# Antibody Fv variants against an acyl carrier protein from Pseudonocardiaceae

Target sequence: MTREDLSAAVVEELAAELTLGEHQVADTDELTGLPGSGSVQLLRVAARLERRFDIEFSDQGLFEAKTVGELTALVAEGLSVRGGA

Starting Fv, with each chain numbered sequentially: VH: EVQLQQSGAELVKPGASVKLSCTASGFTIEDTFMHWVKQRPEKGLEWIGRISPFFNRIKYDPKFQDKATITADTSSNTAYLQLSSLTSEDTAVYYCAGVDLEGKQYWGQGTTLTVSS VL: DIQMTQSPASLSASVGETVTITCRASGNIDNMLAWYQQKQGKSPQLLVYNAKKLRDGVPSRFSGSGSGTQYSLKINSLQPEDFGSYYCQHADENTRTFGGGTKLEIK

Modelled complex:
């Protein structure tokens, strides 16, 4: 799995939850600025990502992630925790 | 063949600095998290920190915040650990480890650092 | 931050015995716990992740258990290649904390 595959998966989950085309979601977009976004929708996306990748987000991590790219980084960090080291 | 090759043993004086290297072959460090781990003789393992070159994110254990600097050079596929103001407490074996986005781990062979007058 | 207390610090056992090593976390870690084996002169190797999941290629005589703050690694029918040091590790997106280690020696 590459970083591009991971970014595509995050965009896919956001687009599905918010009923957007994937081309409407860019890495630099603010999560709260996406059409249809709200606290409930974003928490649902987080939960879907947790299930999809078998990871757990911290509350602090979710608070700190403001853009699509930062959410992707948080998923990658969750996968890194699962591998240890 | 996938491996992490670490730089050779170092013997340095107290007060100096040292920069240890960890070069990957068979995969790119850009798509990994590169970790550094310390082990003193007859002591346990201590996590120093990690870098994600793709996400440009670095994290340190608070105990190492003012001791260690972790960097990476994706063009040479190499991660670095710099240790400053060396004391006898820095005498240890230092391991690098890479964790890919599938959770697979790759460990370097370790570098022995000896800080002695 | 989370502290990991591992016990025992050392353990002597014979081939064929069953041993158990424990780790206690200072707070709930929600199974975010790994077990590592380190043989003398070698780098650490991951055995168990997410408290209970064996890494591919790890013999089934190893098992992880626990939840919340209490976790254990059990080695059934100890083999000569199992002697060495064992470490638990709590990991989250920010930090990793190793337990103090257990040296498992042949009796």
């Amino acid at each position: 799995m590459t970083r591009e595959d991971l970014s595509a998966a995050v965009v896919e989950e956001l687009a599905a939850e918010l009923t957007l085309g994937e081309h409407q979601v860019a890495d630099t977009d603010e999560l709260t600025g996406l059409p249809g976004s709200g606290s409930v929708q974003l928490l649902r996306v987080a939960a879907r990502l947790e299930r999809r990748f078998d990871i757990e987000f911290s509350d602090q991590g979710l608070f700190e992630a403001k853009t699509v790219g930062e959410l992707t980084a948080l998923v990658a960090e969750g996968l890194s925790v699962r591998g240890g080291a | 063949e996938v491996q992490l090759q670490q730089s050779g043993a170092e013997l340095v004086k107290p007060g100096a600095s040292v920069k240890l290297s960890c070069t990957a072959s068979g995969f790119t460090i850009e798509d990994t998290f590169m970790h550094w781990v310390k082990q003193r003789p007859e002591k346990g393992l201590e996590w120093i920190g990690r870098i994600s070159p793709f996400f440009n994110r670095i994290k340190y254990d608070p105990k190492f915040q003012d001791k260690a600097t972790i960097t990476a050079d994706t063009s040479s596929n190499t991660a670095y650990l710099q240790l400053s103001s060396l004391t006898s407490e820095d005498t240890a074996v230092y391991y690098c480890a890479g964790v890919d986005l599938e959770g697979k781990q790759y460990w370097g062979q370790g570098t022995t650092l000896t800080v002695s007058s | 931050d989370i502290q990991m207390t591992q016990s025992p610090a050392s353990l002597s056992a014979s081939v064929g015995e069953t041993v158990t090593i424990t780790c206690r976390a200072s707070g709930n870690i929600d199974n975010m716990l790994a077990w590592y084996q380190q043989k003398q002169g070698k780098s650490p190797q991951l055995l168990v992740y997410n408290a209970k999941k064996l890494r591919d290629g790890v013999p089934s005589r190893f098992s992880g258990s626990g939840s919340g703050t209490q976790y254990s690694l059990k080695i059934n029918s100890l083999q000569p290649e199992d002697f060495g040091s064992y470490y638990c590790q709590h990991a989250d997106e920010n930090t990793r904390t190793f337990g103090g280690g257990t040296k498992l020696e042949i009796k």

All structures and binding effects described here were predicted by computation, and none was measured.

## 1. Heavy-chain H35V + L101F

H35V + L101F versus the starting design, in predicted binding: advantage to the variant, which became the running best. In CDR-H3, F101 covered target T2, R3, L6 and A76 as leucine had, perhaps filling that partly hydrophobic patch better. In CDR-H1, the smaller V35 only grazed target A85, against which histidine had packed. Heavy-chain D31 gained a hydrogen bond to the target R3 backbone, and heavy-chain R50 one to target S80. Neither replacement could be credited alone.

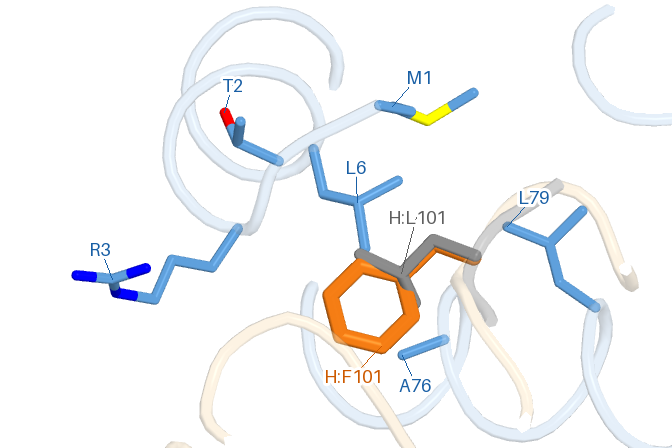
Heavy-chain L101F near target T2, R3, L6 and A76, with the old side chain gray, the new one orange and target residues blue. These views use one predicted model apiece and draw its polar contacts as dashes; only those that persist from model to model count as bonds in the text.

## 2. Heavy-chain R57H + K59R

The R57H + K59R variant was predicted to bind more weakly than the running best. In CDR-H2, R57 had packed against target E77 and formed a salt bridge with it, whereas H57 offered only a hydrogen bond. Position 59 lost its marginal contact with E77. Giving up the charge pair was the likelier cost.

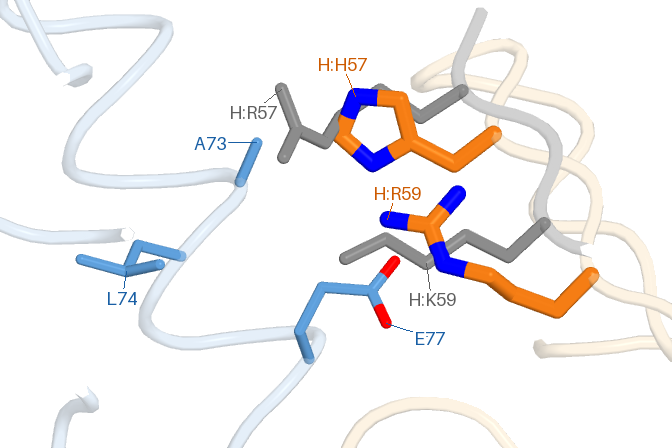
Heavy-chain R57H + K59R beside target A73, L74 and E77.

## 3. Heavy-chain F33Y + F55H

Once F33Y + F55H was made, the modelled interaction was undermined. Y33 kept the CDR-H1 packing on target A76, E77 and S80 and added a hydrogen bond to the E77 backbone. F55 had spanned target T72, A73 and A76, but H55 reached only A73. These small helical side chains probably suited a broad, nonpolar ring better.

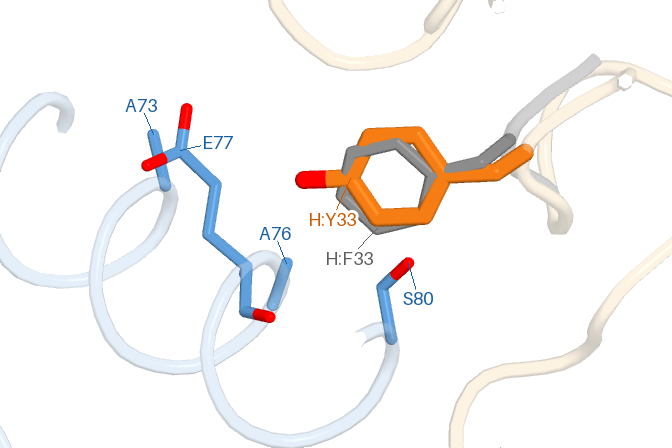
Heavy-chain F33Y beside target A76, E77 and S80.

## 4. Heavy-chain F101Q + light-chain N50Q

For F101Q + N50Q, predicted binding moved downward. Heavy-chain Q101 hydrogen-bonded to target R3 and the T2 backbone but no longer packed on T2 or A76. Light-chain position 50, in CDR-L2, lost a faint contact with target R82. The new polar bonds apparently did not repay the loss of aromatic packing.

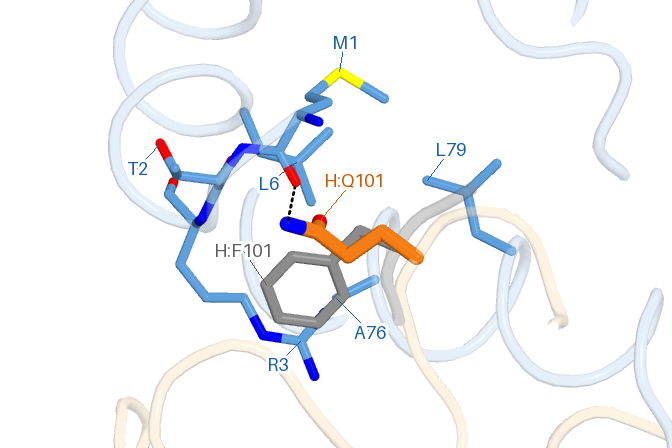
Heavy-chain F101Q among target T2, R3, L6 and A76.

## 5. Heavy-chain K59R + V99M

K59R + V99M versus the running best, in computed binding: a tie, and the pair was not kept. V99 in CDR-H3 had only brushed target A85, while M99 lay against S80, G83, G84 and A85. R59 again made no lasting contact. Either the extra packing added little or the two replacements offset each other.

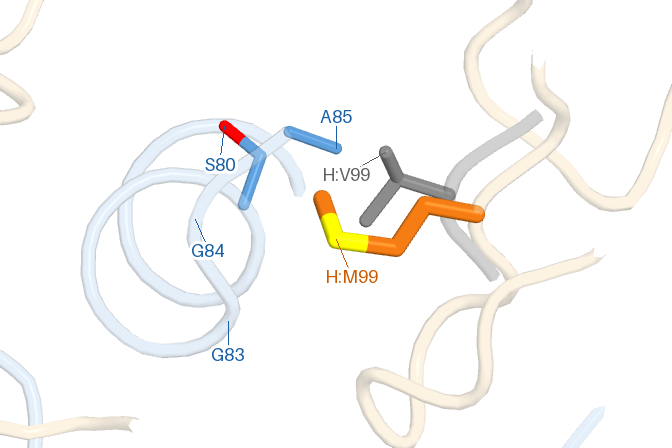
Heavy-chain V99M near target S80, G83, G84 and A85.

## 6. Heavy-chain R50N + E102Y

Binding of the R50N + E102Y variant was expected to be weaker than that of the running best. In CDR-H2, the shorter N50 lost arginine's hydrogen bond to target S80, a plausible cause. In CDR-H3, Y102 still packed on target M1 and added a bond from its backbone to target R82.

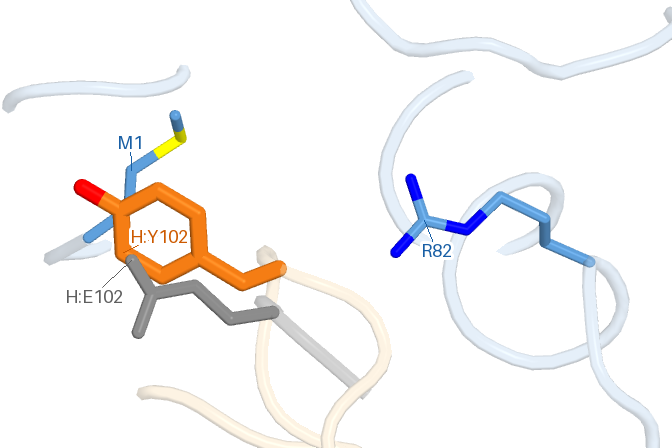
Heavy-chain E102Y with target M1 and R82.

## 7. Heavy-chain V35Q + light-chain N50D

With V35Q + N50D in place, the predicted interaction weakened. Heavy-chain Q35 lost valine's slight contact with target A85. Light-chain D50, despite its complementary charge, stayed as marginal to target R82 as asparagine had been. Hydrogen bonds from heavy-chain R50 to target S80 and light-chain Y36 to the A85 backbone disappeared, suggesting a disturbed fit around the target's C-terminus.

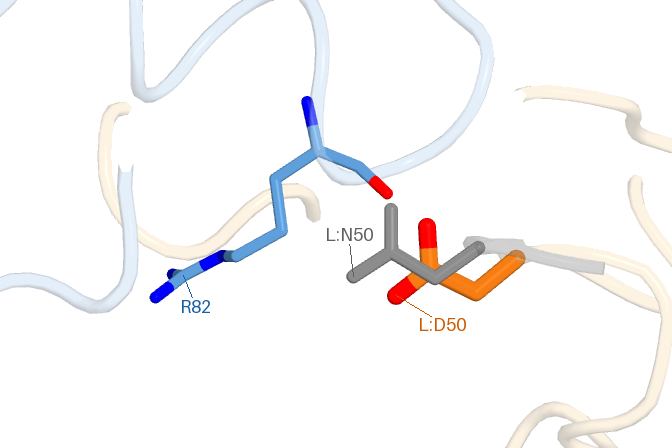
Light-chain N50D near target R82.

## 8. Heavy-chain F55Y + E102L

For F55Y + E102L, predicted binding moved in neither direction, and the running best was retained. The Fv, however, adopted a different pose. Position 55 left target T72, A73 and A76 for A47, R48 and R51, and position 102 left target M1 for S39. The tie therefore did not show that either replacement suited the original site.

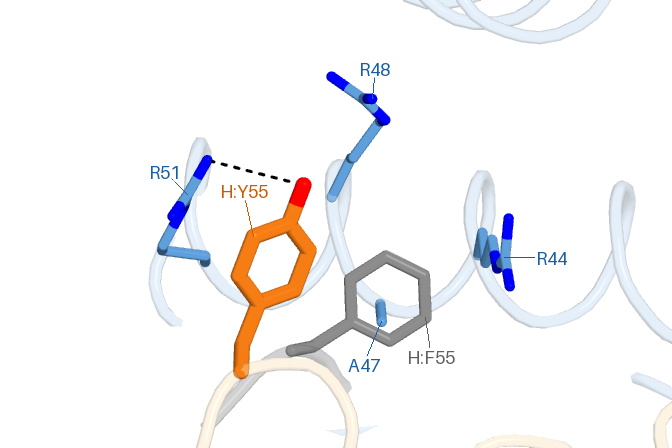
Heavy-chain F55Y near target A47, R48 and R51, with the old binder laid onto the new pose.

## 9. Heavy-chain F54Y + light-chain E93P

F54Y + E93P versus the running best, in modelled binding: advantage to the variant, and both replacements were carried forward. Heavy-chain Y54 in CDR-H2 packed on target R3 as phenylalanine had. In CDR-L3, E93 had hydrogen-bonded to target S58, whereas P93 rested on target E77, G78 and V81. Light-chain R96 gained a bond to the target G84 backbone. Proline's compact, nonpolar ring may have suited this helix face, although its effect was not isolated.

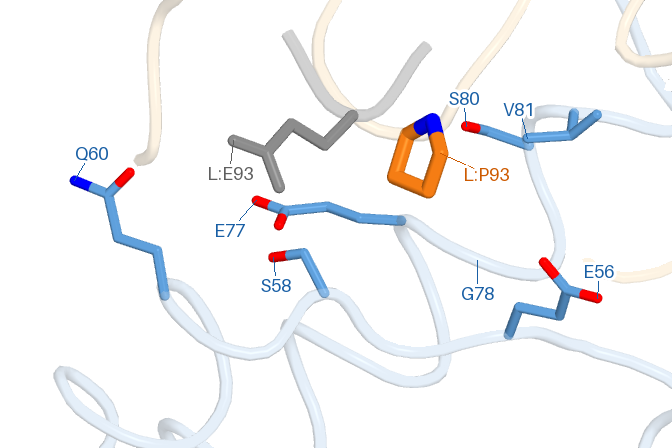
Light-chain E93P with target S58, E77, G78 and V81.

## 10. Heavy-chain F55L + F101I

The F55L + F101I variant was predicted to bind far more weakly than the running best. Its placement was too uncertain for new contacts to be assigned. The rings of F55 and F101 had covered neighboring patches that shared target A76, and aliphatic side chains may have been unable to substitute for both.

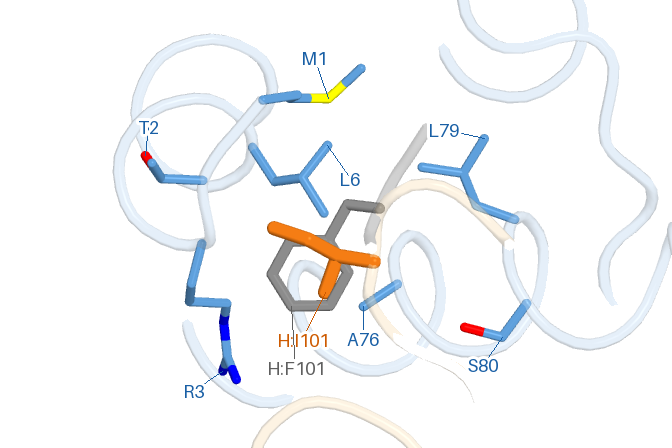
Heavy-chain F101I with target residues including R3, L6 and A76.

## 11. Heavy-chain R50K + R57Y

Once R50K + R57Y was made, the computed interaction was severely undermined. Y57 packed on target E77 but lost arginine's salt bridge and its contact with target A73. K50 paired with E77 instead of bonding to target S80. Light-chain Q89 and R96 also lost bonds to the target backbone. A salt bridge from another position seemed a poor substitute for the original arrangement.

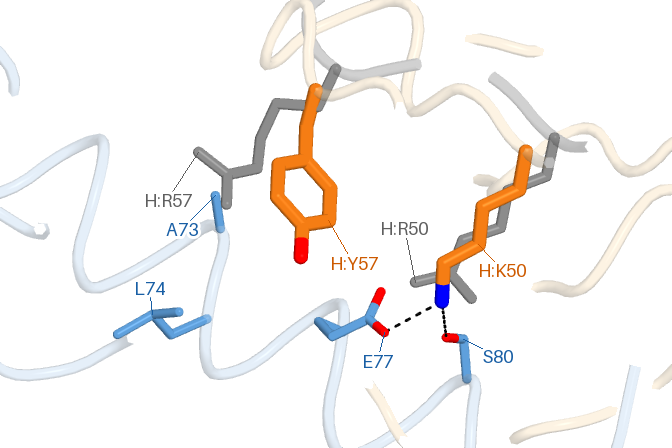
Heavy-chain R50K + R57Y near target A73, E77 and S80.

## 12. Heavy-chain E102R + G103E

For E102R + G103E, predicted binding moved sharply downward. Position 102 still packed on target M1, and position 103 still only skimmed target G83, while heavy-chain F101 lost contact with M1. These small changes did not explain the drop. Positive charge near the target's N-terminus and R82, or loss of glycine's flexibility in CDR-H3, may have contributed.

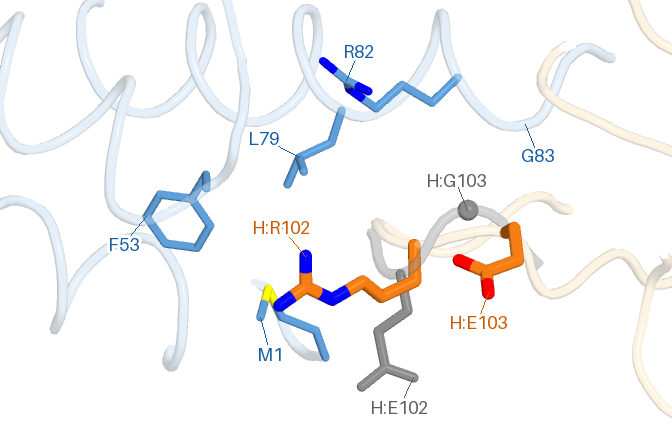
Heavy-chain E102R + G103E near target M1, R82 and G83.

## 13. Heavy-chain R50Q + G103Y

R50Q + G103Y versus the running best, in predicted binding: advantage to the running best. Y103 added packing on target L79, R82 and G83, but Q50 lost the hydrogen bond to target S80. Light-chain P93 no longer packed on target V81, and light-chain R96 lost its bond to target G84. The added bulk may have displaced existing contacts.

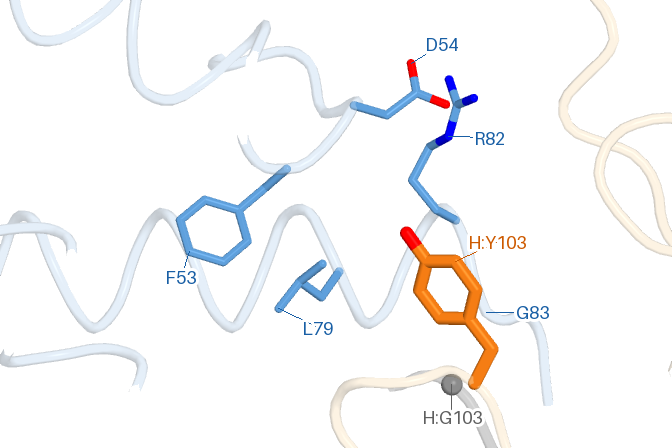
Heavy-chain G103Y beside target L79, R82 and G83.

## 14. Heavy-chain Y54F + F55L

The Y54F + F55L variant was modelled as binding much more weakly than the running best. F54 kept target R3 and reached T72, but L55 held only A73, giving up T72 and A76. Heavy-chain R57 also lost its packing on target A73. Because earlier running bests had carried F54, leucine at 55 was the stronger suspect.

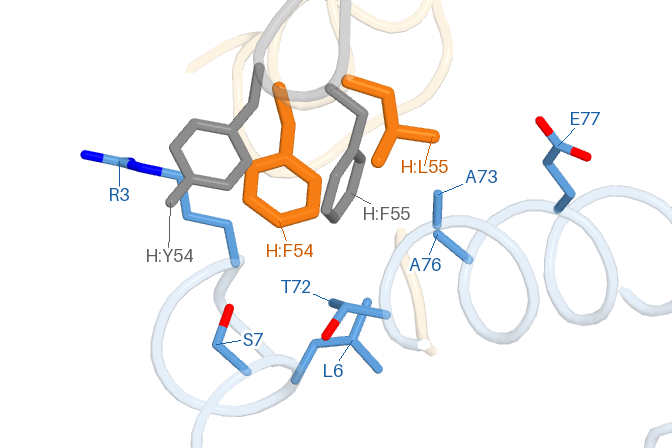
Heavy-chain Y54F + F55L near target R3, T72, A73 and A76.

## 15. Heavy-chain Q105S + light-chain A91V

With Q105S + A91V in place, the predicted interaction was strengthened, and this variant became the running best. Heavy-chain S105 in CDR-H3 kept glutamine's hydrogen bond to the target G83 backbone and also packed against that residue. In CDR-L3, A91 had hardly reached target V81, whereas V91 packed on V81 and G84. Heavy-chain G103 gained a backbone-to-backbone bond with G83. Together, the replacements may have seated the glycine-rich tail more closely.

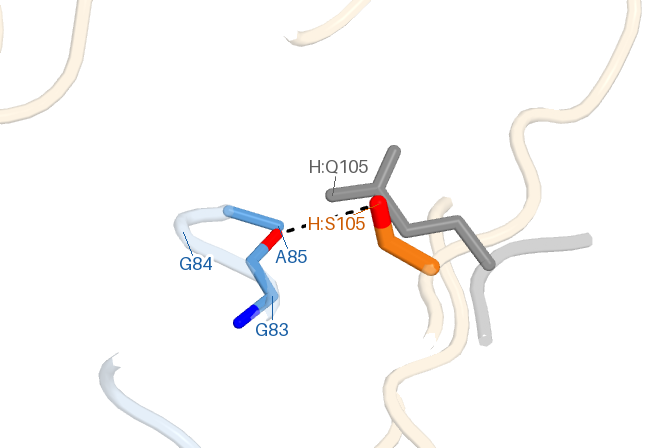
Heavy-chain Q105S beside target G83, G84 and A85.

## 16. Heavy-chain F33D + E102S

For F33D + E102S, computed binding moved steeply downward. D33 hydrogen-bonded to target S80 but abandoned the ring's packing on A76 and E77, and its charge was probably unwelcome near E77. S102 lost glutamate's packing and hydrogen bond with target M1. Heavy-chain R50 and light-chain R96 both lost their bonds to S80.

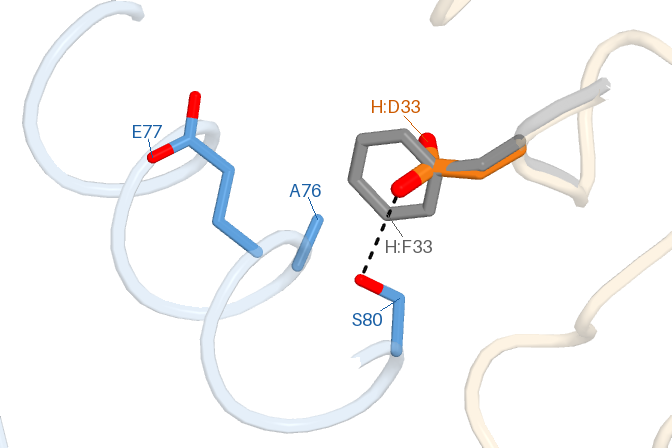
Heavy-chain F33D near target A76, E77 and S80.

## 17. Heavy-chain V35H + light-chain T95L

V35H + T95L versus the running best, in expected binding: advantage to the running best. Heavy-chain H35 packed on target A85 as valine did, and light-chain position 95 in CDR-L3 made no stable contact with either side chain. Heavy-chain R50 switched from target S80 to E77, and light-chain R96 also lost its bond to S80. As with glutamine, a larger residue at 35 may have disturbed this network indirectly.

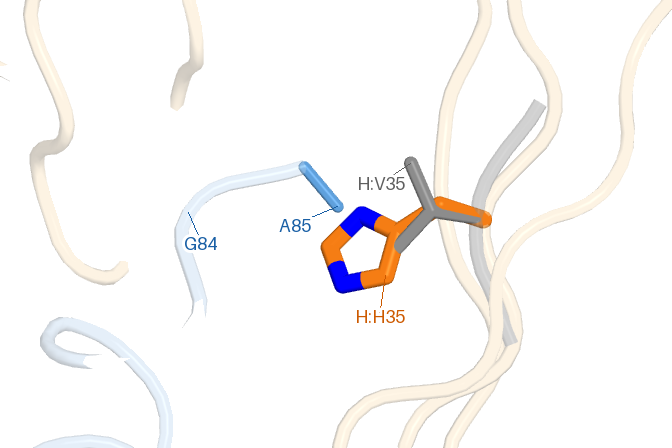
Heavy-chain V35H beside target G84 and A85.

## Overall best design

Variant 15 was the overall best, with a confidently modelled interface and far stronger predicted binding than the starting Fv. It carried heavy-chain H35V + F54Y + L101F + Q105S and light-chain A91V + E93P.

Final sequence: VH: EVQLQQSGAELVKPGASVKLSCTASGFTIEDTFMVWVKQRPEKGLEWIGRISPYFNRIKYDPKFQDKATITADTSSNTAYLQLSSLTSEDTAVYYCAGVDFEGKSYWGQGTTLTVSS VL: DIQMTQSPASLSASVGETVTITCRASGNIDNMLAWYQQKQGKSPQLLVYNAKKLRDGVPSRFSGSGSGTQYSLKINSLQPEDFGSYYCQHVDPNTRTFGGGTKLEIK

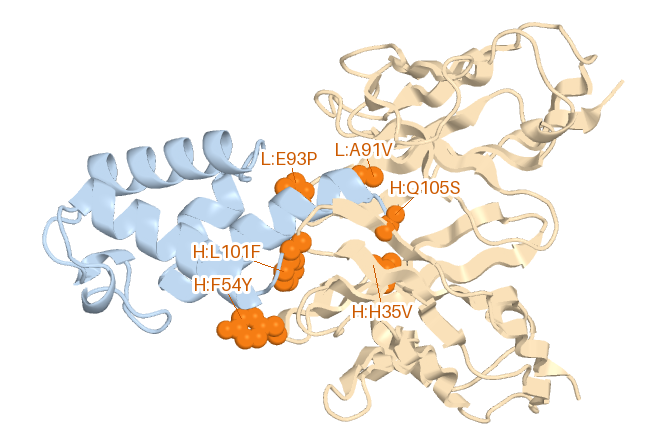
The final complex, with the target pale blue, the binder pale orange and side chains that differ from the start as orange spheres.

## What the predictions favored

Because replacements came in pairs, preferences at single positions were inferred. The predictions favored phenylalanines at heavy-chain 33, 55 and 101, covering target A76 and its surroundings. Heavy-chain E30 and D31 paired with target R3, against which Y54 packed, and heavy-chain E102 held target M1. Arginines were preferred at heavy-chain 57, for target E77, and at heavy-chain 50, which shared target S80 with light-chain R96.

Around target V81 to A85, compact side chains were favored: heavy-chain V35, G103 and S105, and light-chain V91 and P93. The changes to avoid were removing the aromatic rings, replacing either CDR-H2 arginine, and enlarging heavy-chain 35 or 103. New hydrogen bonds or added packing did not improve predicted binding when these established contacts were lost.